User: An isoleucine on a helix, in a site it shares with several arginines, marks the surface this antibody Fv faces on a Nif11 domain-containing protein from Bordetella.

Target: MSRENVRKLLSMTAGDSELRERVERLCDGNAISSAARVVRLAEDLGITFRIEPFLVEMQARTQAARDKAAADGRPDDGPARWRFN

Starting Fv: VH: EVQLQESGPSLVKPSQTLSLTCSVTGDSITDDSWSWIRKFPGNKLEYMGYIYSAGNAYYHPSLKSRISITRDTSKNQHYLQLSSVTTEDTATYYCANLDDFYWGEGTLVTVSA VL: DIVLTQSPATLSVTPGDSVSLSCRASQSIGDELHWYQQKSHESPRLLIKYASTLDSGIPSRFSGSGSGTDFTLSINSVETEDFGMYFCQQFRSNPFTFGGGTKLEIK

This is the structural model for those sequences.
């Protein structure tokens, strides 16, 4: 499965605040357990992806947000957490 | 049908490095996360660790100084290395899929002088 | 580490009996508990994932229940192929851990 399906789920969260809150509640800091819970949620929505593609996409988004903050001269805003928007 | 097969030496001497290979057939390992688990005499199971995206791995704290889990996607294989073994490392070693929870056949490794 | 305590250690039954196996977690793990069966000279086989979801191809006489800290695997009308070891495993937090197992044996 590809990161494209991960991006499809994440795109849906941008337009659906209830879905976004559901996904955010599943992400509690343990990366593997959180990814597995999101994979289960996505299956219920008809979107198929595996743990690794999800983790790769979220790590890339989190790093991009941190790189932008550093370029703008802002401090890191706390412990590492995934950025959904 | 996906199949996992562990391979490597069945006998290792104390202080040596235990090296095992998990060969996966019937599917590619590129999207999945992979684990090593061992079963001691007496039926005690230990989740040794796992490998996932971009070379990220998690290792059981008691093994962290001695363990390495790696993969080669071109060979569809992942590997366990456990250094400085003692007789307490005698166990049946399994590789397993972390996404779908299926296990290989297991390989008994005995650590003995 | 999250400790999983399985009881009883050994359960002796006659085929046709119905049984329940217990797994207790030292702290809440939600529904993130799996049940495995391991027969002699075989690798572990997933039976139940996420406390209550029967894996594909597993007979309907197996079922799982519970959440939080107390979990049960039930076997309705034990068959001769069911004898062996049963393990629970948590996937809530690292390190992932297993229970000590329950041996289901013929009476």
């Amino acid at each position: 499965m590809s990161r494209e399906n991960v991006r499809k789920l994440l795109s849906m969260t941008a337009g659906d605040s209830e879905l976004r809150e559901r996904v955010e509640r599943l992400c509690d800091g343990n990366a593997i357990s959180s990814a597995a819970r999101v994979v289960r949620l996505a299956e219920d929505l008809g979107i198929t992806f595996r743990i690794e593609p999800f983790l790769v996409e979220m790590q890339a988004r989190t790093q991009a947000a941190r790189d932008k903050a550093a370029a703008d001269g802002r401090p890191d805003d706390g412990p590492a957490r995934w950025r959904f928007n | 049908e996906v199949q996992l097969q562990e391979s490597g030496p069945s006998l290792v001497k104390p202080s040596q490095t235990l090296s095992l290979t998990c060969s996966v057939t019937g599917d590619s390992i590129t999207d999945d996360s992979w684990s090593w688990i061992r079963k001691f005499p007496g039926n005690k199971l230990e989740y040794m660790g796992y490998i996932y995206s971009a070379g990220n791995a998690y290792y059981h704290p008691s093994l962290k100084s001695r363990i390495s889990i790696t993969r080669d996607t071109s060979k569809n294989q992942h590997y366990l290395q456990l250094s400085s073994v003692t007789t307490e490392d005698t166990a049946t070693y399994y590789c397993a899929n972390l996404d779908d929870f299926y296990w290989g056949e297991g390989t008994l490794v005995t650590v003995s002088a | 580490d999250i400790v999983l305590t399985q009881s009883p250690a050994t359960l002796s039954v006659t085929p046709g009996d119905s049984v329940s196996l217990s797994c207790r977690a030292s702290q809440s793990i939600g529904d993130e508990l799996h049940w495995y069966q391991q027969k002699s000279h075989e690798s572990p086989r997933l039976l139940i994932k996420y406390a209550s979801t029967l894996d594909s191809g597993i007979p309907s006489r197996f079922s799982g229940s519970g959440s939080g800290t107390d979990f049960t695997l039930s076997i309705n009308s034990v068959e001769t192929e069911d004898f062996g070891m049963y393990f629970c495993q948590q996937f809530r937090s690292n390190p992932f851990t297993f229970g000590g197992g329950t041996k289901l044996e013929i009476k």

How is the site arranged?

Expert: All structures and effects here come from computed comparisons, not measurements. Numbering is sequential along each chain; HC and LC mark the antibody's heavy and light chains, and unmarked residues are the target's. That isoleucine, Ile32, meets HC Tyr50, HC Tyr52, HC Leu98 and LC Phe96, while Arg37, Arg40 and Arg50 face acidic side chains. The starting Fv is the current lead.

User: HC Tyr52, in CDR-H2, packs against Ile32 and Leu55. Evaluate the effect of HC Y52T on affinity.

Expert: Predicted affinity falls sharply, and no reliable binding pose emerges. Threonine is probably too short to cover the hydrophobic surface the ring reaches.

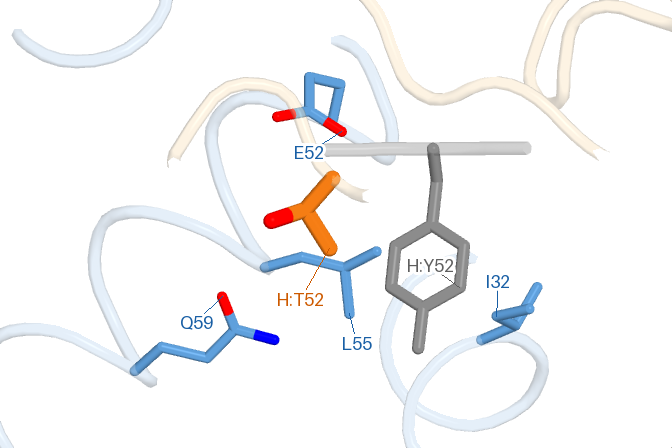
HC Y52T near Ile32 and Leu55, with the old side chain gray, the new one orange and target residues blue. In every panel, a dashed line is a polar contact in that particular model; only those that persist from model to model count as bonds in the text.

User: HC Ala54 grazes Glu52, and the backbone of LC Phe91 hydrogen-bonds to Ser33. Classify the effect of HC A54D/LC F91I on binding.

Expert: Greatly decreased, in the prediction, with no dependable pose. Aspartate may repel Glu52, or losing the ring may reshape CDR-L3; the pairing hides which.

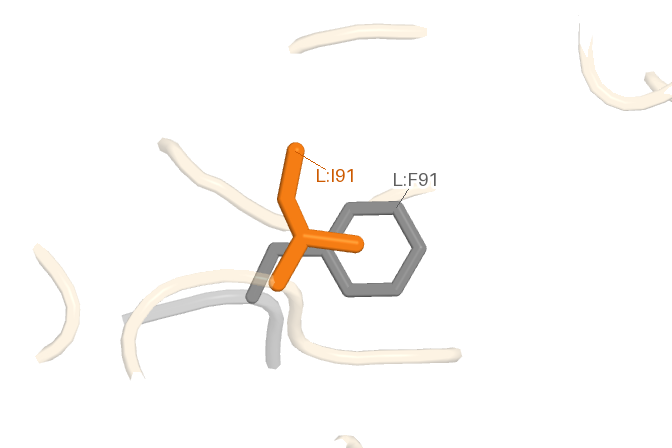
LC F91I, with no target residue close enough to draw.

User: HC Asn56 only brushes Gln59, while HC Tyr52 covers Ile32 and Leu55. Should I expect HC Y52F/HC N56T to boost binding?

Expert: No, expect a decline. Phenylalanine keeps the same packing, threonine finds no lasting contact, and HC Ser53 gains a hydrogen bond to Glu52. These contacts don't explain the loss.

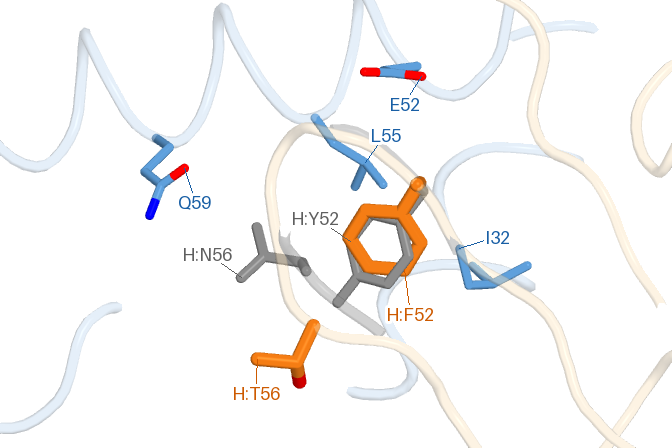
HC Y52F/HC N56T with Ile32, Leu55 and Gln59.

User: HC Asp99, in CDR-H3, forms a salt bridge with Arg50, packs against it and Ile51, and hydrogen-bonds to Ile51's backbone. LC Phe91 has its backbone bond to Ser33. If HC D99R/LC F91Q were the only difference from the current lead, would binding remain the same?

Expert: No, it is predicted to drop steeply, and the model cannot place the antibody with confidence. Arginine facing Arg50 plausibly repels it, though the glutamine could also contribute.

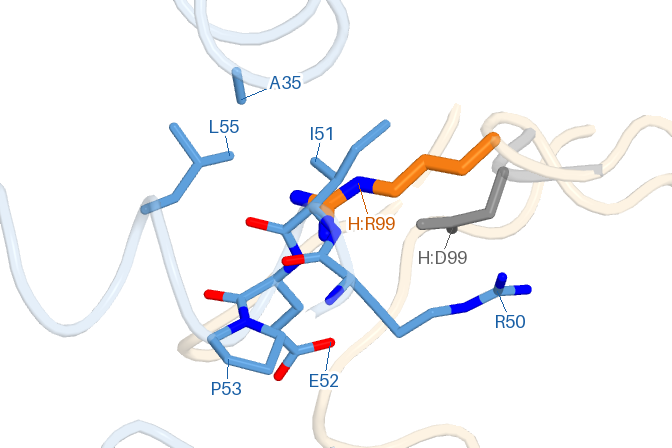
HC D99R near Arg50 and Ile51, with the variant laid onto the earlier design's pose.

User: HC Leu98 rests on Ile32, as does HC Tyr52, which also reaches Leu55. Evaluate HC Y52L/HC L98W.

Expert: Predicted affinity decreases. Leucine keeps the tyrosine's partners, tryptophan adds Ile51, and HC Ser53 bonds to Glu52. However, the salt bridge from framework HC Arg71 to Glu52 disappears, as does the backbone bond from LC Arg92 to Ser33. Reshaping the center may disturb the edges.

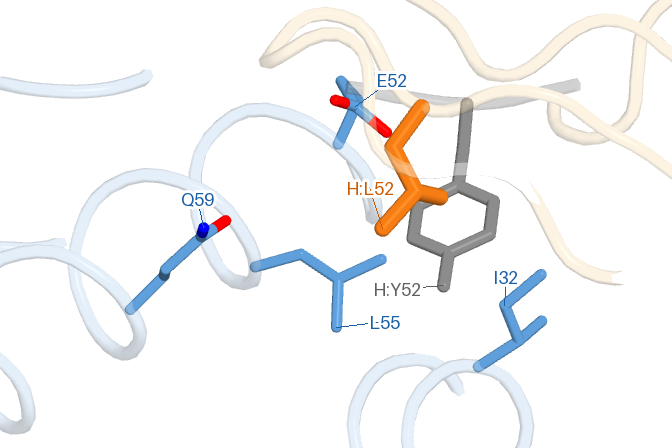
HC Y52L with Ile32, Glu52 and Leu55.

User: HC Asp32 pairs with Arg50, and LC Phe96 lies against Ile32. How would you classify binding with HC D32K/LC F96W?

Expert: Much decreased, by prediction, with no trustworthy pose. Lysine could turn attraction to Arg50 into repulsion, and tryptophan could crowd Ile32; either might suffice.

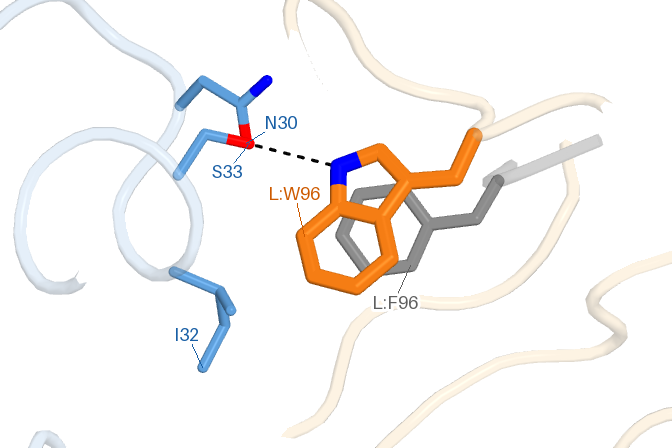
LC F96W with Asn30, Ile32 and Ser33.

User: Back to HC Asp99 and its contacts with Arg50 and Ile51. Should I expect a boost from HC D99L?

Expert: No, expect essentially no change. Leucine gives up the salt bridge and hydrogen bond but packs against Ala36 and Ile51, and HC Leu98 also reaches Ile51. Hydrophobic contact seems to offset the loss, so the negative charge appears dispensable. The current lead stays.

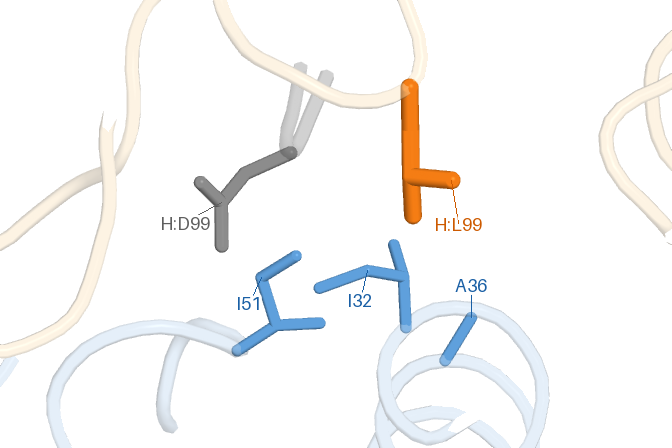
HC D99L with Ile32, Ala36 and Ile51, with the old binder laid onto the new pose.

User: LC Glu32, in CDR-L1, packs against Arg37 and forms a salt bridge with it. With only LC E32N changed, would binding remain the same?

Expert: Yes, about the same in the model. Asparagine hydrogen-bonds to Arg37, while HC Asp31 gains a hydrogen bond to Ser2 and the HC Ala54 backbone one to Glu52. A neutral polar partner apparently serves Arg37 adequately, but the mutation is not kept.

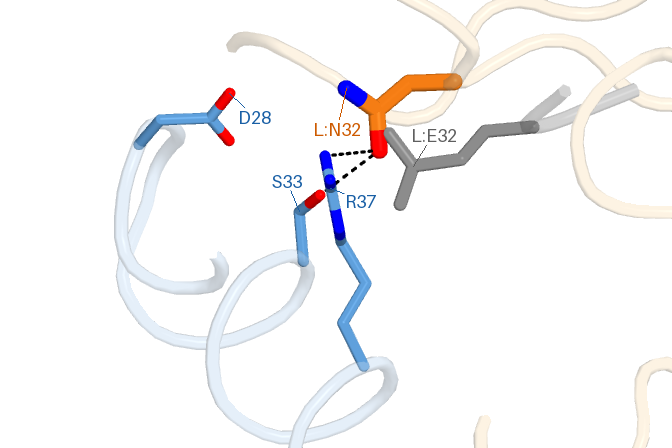
LC E32N with Asp28, Ser33 and Arg37.

User: HC Asn97 hardly reaches Arg50, and LC Tyr50 leans on Arg40. Evaluate the effect of HC N97W/LC Y50F.

Expert: Computed affinity decreases. Tryptophan packs against Arg50, and phenylalanine against Ala36, Arg37 and Arg40. But the salt bridges from HC Asp32 to Arg50 and HC Arg71 to Glu52 break, and HC Asp31 moves close to the like-charged Glu52. The added packing may cost more in electrostatics than it returns.

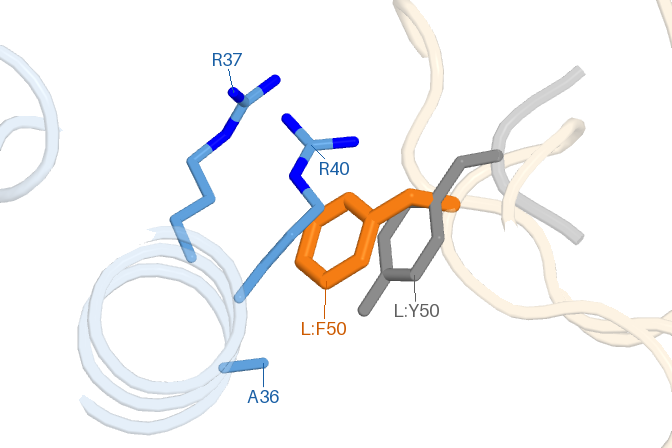
LC Y50F with Ala36, Arg37 and Arg40.

User: HC Asp31 skims Arg50, Glu52 and Pro53, while HC Asp99 engages Arg50 and Ile51. Classify the effect of HC D31S/HC D99K.

Expert: Strongly decreased, as modelled, with no convincing pose. Since leucine is tolerated at HC position 99, a positive charge near Arg50 is a likelier problem than the missing aspartate, although the serine's share is unknown.

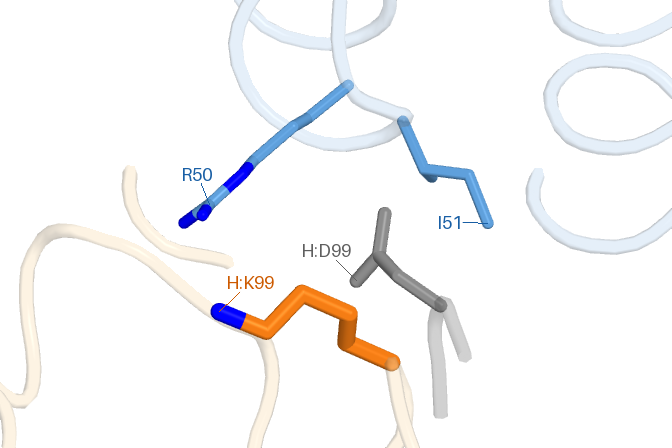
HC D99K with Arg50 and Ile51.

User: Take HC Tyr52, on Ile32 and Leu55, and LC Glu32, paired with Arg37. Should I expect HC Y52V/LC E32R to help?

Expert: No, expect a large decline, without a credible pose. Valine is short and branched like threonine, and arginine would confront Arg37, so both are suspect.

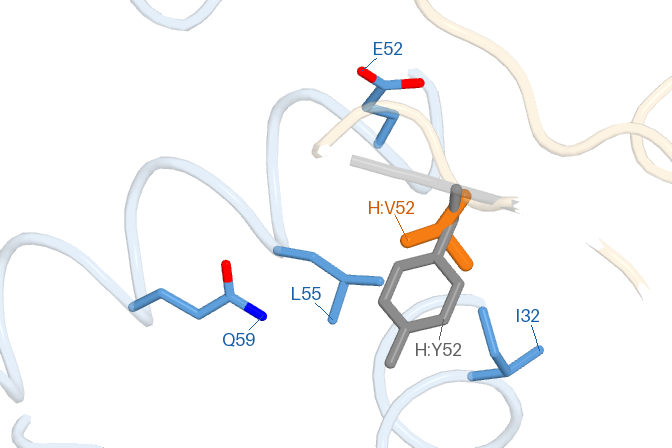
HC Y52V near Ile32 and Leu55, with the variant laid onto the earlier design's pose.

User: HC Ala54 makes only glancing contact with Glu52. Would HC A54S alone leave binding the same?

Expert: No, it is predicted to decrease. Serine hydrogen-bonds to Glu52 through both side chain and backbone, but HC Arg71 loses its salt bridge to that glutamate. The new bonds may displace a more useful one.

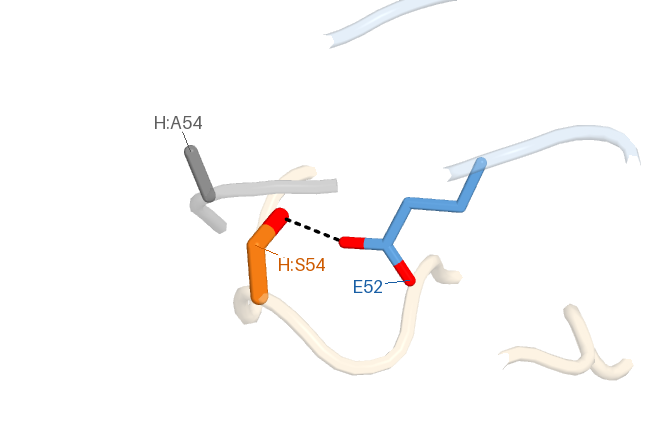
HC A54S with Glu52.

User: HC Ser53 packs against Glu52 and Val56. LC Arg92 has a salt bridge to Asp28 and a backbone bond to Ser33, and sits near Arg37. Evaluate HC S53G/LC R92Y.

Expert: Predicted affinity increases, making this variant the current lead. Glycine's backbone hydrogen-bonds to Glu52, and tyrosine's to Ser33 and Arg37, while the Asp28 bridge goes. Relieving repulsion with Arg37 and letting CDR-H2 approach more closely are both plausible reasons, but neither mutation is tested alone.

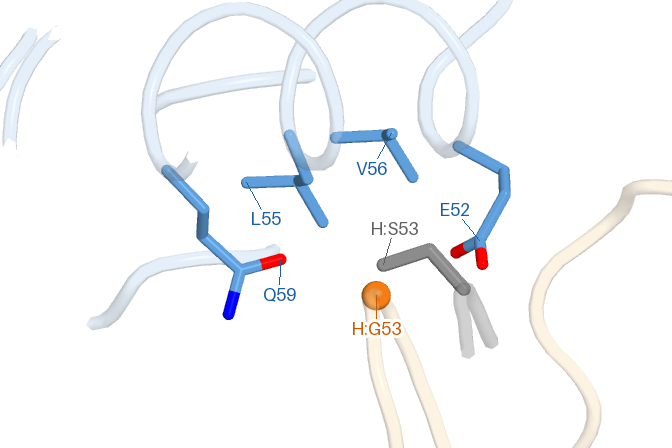
HC S53G with Glu52, Leu55 and Val56.

User: In this lead, HC Leu98 touches Ile32. Classify the effect of HC L98Y.

Expert: Decreased, according to the prediction. Tyrosine packs against Ile32 and Ile51 and hydrogen-bonds to Glu52, and HC Asn56 gains a bond to Gln59. The contacts offer no explanation, though the earlier tryptophan variant also suggests that large rings fit poorly here.

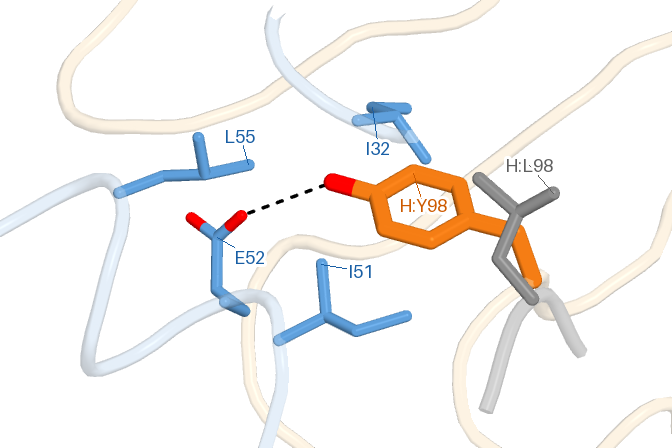
HC L98Y with Ile32, Ile51 and Glu52.

User: HC Tyr52 now covers Ala31 as well as Ile32 and Leu55. Should I expect HC Y52T to boost binding in this background?

Expert: No, expect a steep decline, again with no reliable pose. The same result in both backgrounds suggests that the ring's reach matters.

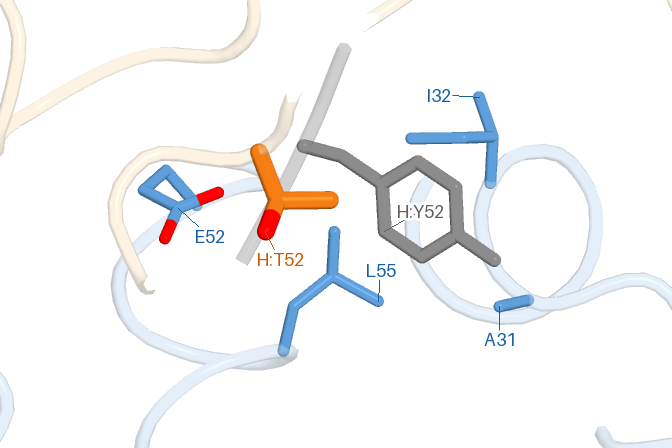
HC Y52T with Ala31, Ile32 and Leu55.

User: HC Ser33, in CDR-H1, hydrogen-bonds to Glu52. If HC S33V were the only difference, would binding remain the same?

Expert: No, it is predicted to increase, and this variant becomes the current lead. Valine packs against Ile32 and Glu52, HC Asp99 bonds to the Glu52 backbone, and HC Asn56 bonds to Gln59. In exchange, HC Tyr52 leaves Ala31 and Ile32, HC Gly53 loses its bond, and HC Asp31 nears Glu52's charge. A compact hydrophobic group beside Ile32 probably outweighs those costs.

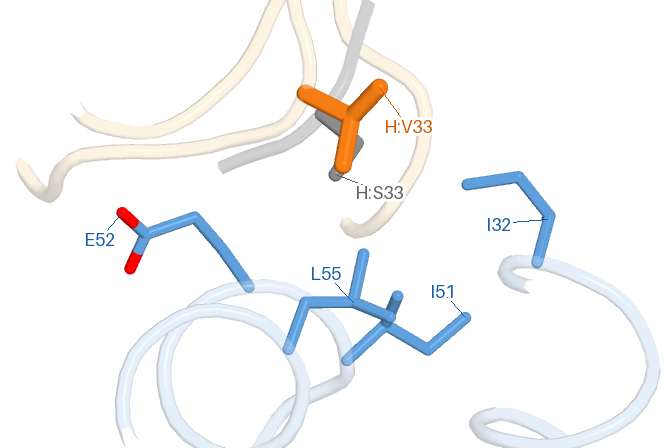
HC S33V with Ile32, Ile51 and Glu52.

User: HC Gly53 now only brushes Glu52 and Val56. Evaluate the effect of HC G53I.

Expert: Predicted affinity falls greatly. Isoleucine packs against Glu52, Leu55 and Val56, with a backbone bond to Glu52. Yet HC Val33 shifts from Ile32 to Ile51, HC Tyr52 returns to Ile32, and HC Asn56 loses Gln59. The bulk may wedge the loop into a poorer fit.

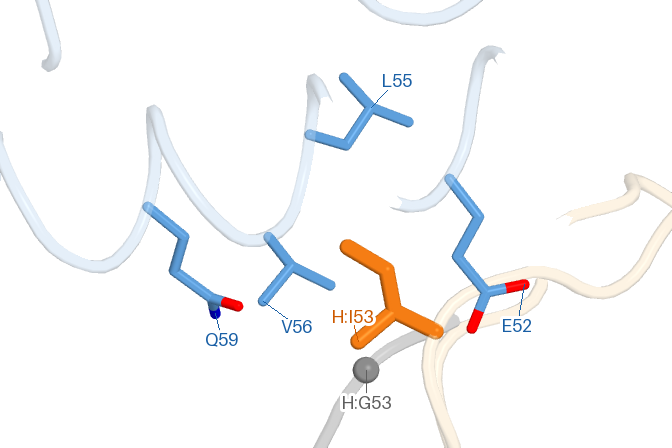
HC G53I with Glu52, Leu55 and Val56.

User: HC Asp31 makes a backbone bond to Arg50 and presses against the like-charged Glu52, while HC Asn56 bonds to Gln59. Classify the effect of HC D31E/HC N56L.

Expert: Greatly decreased in the model. Glutamate loses the Arg50 bond and merely grazes Glu52, and leucine touches Gln59 without hydrogen bonding. Losing polar anchors in both loops is a likely cause, but their shares cannot be separated.

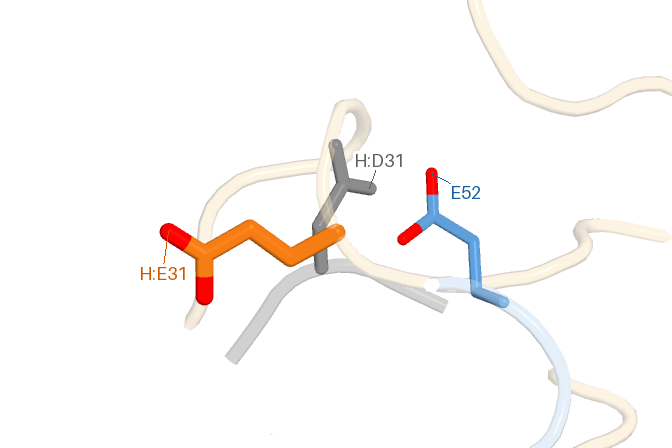
HC D31E with Glu52.

User: Which design comes out best overall?

Expert: The one carrying HC S33V/HC S53G/LC R92Y. It is predicted to bind far better than the start, with moderate confidence in the interface.

Final Fv: VH: EVQLQESGPSLVKPSQTLSLTCSVTGDSITDDVWSWIRKFPGNKLEYMGYIYGAGNAYYHPSLKSRISITRDTSKNQHYLQLSSVTTEDTATYYCANLDDFYWGEGTLVTVSA VL: DIVLTQSPATLSVTPGDSVSLSCRASQSIGDELHWYQQKSHESPRLLIKYASTLDSGIPSRFSGSGSGTDFTLSINSVETEDFGMYFCQQFYSNPFTFGGGTKLEIK

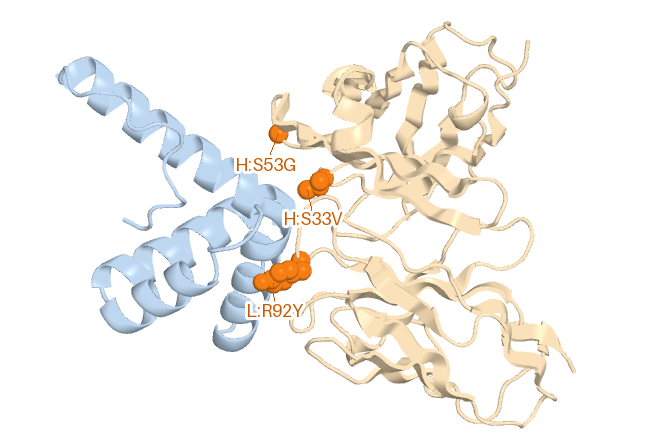
The final complex, with the target pale blue, the binder pale orange and side chains that differ from the start as orange spheres.

User: What does this target want from a binder?

Expert: The predictions favor a snug hydrophobic center. HC Val33, HC Tyr50, HC Leu98 and LC Phe96 surround Ile32, and HC Tyr52 covers Leu55. Every variant replacing HC Tyr52 fares worse, especially with short, branched residues.

Around that center, they favor acidic or polar partners: HC Asp32 and HC Asp100 for Arg50, LC Asp31 for Arg40, LC Glu32 for Arg37, and HC Asn56 for Gln59. Some charges are negotiable, since leucine is tolerated at HC position 99 and asparagine at LC position 32. The best design also has glycine at HC position 53 and a neutral tyrosine at LC position 92, whose backbone ends up bonded to Asn30.

They disfavor bulk at HC position 53, large rings at HC position 98 and serine at HC position 54. Positive charges facing the arginines also look harmful, though that evidence comes from paired mutations. Added contacts alone do not ensure better predicted binding, particularly when they disturb existing ones.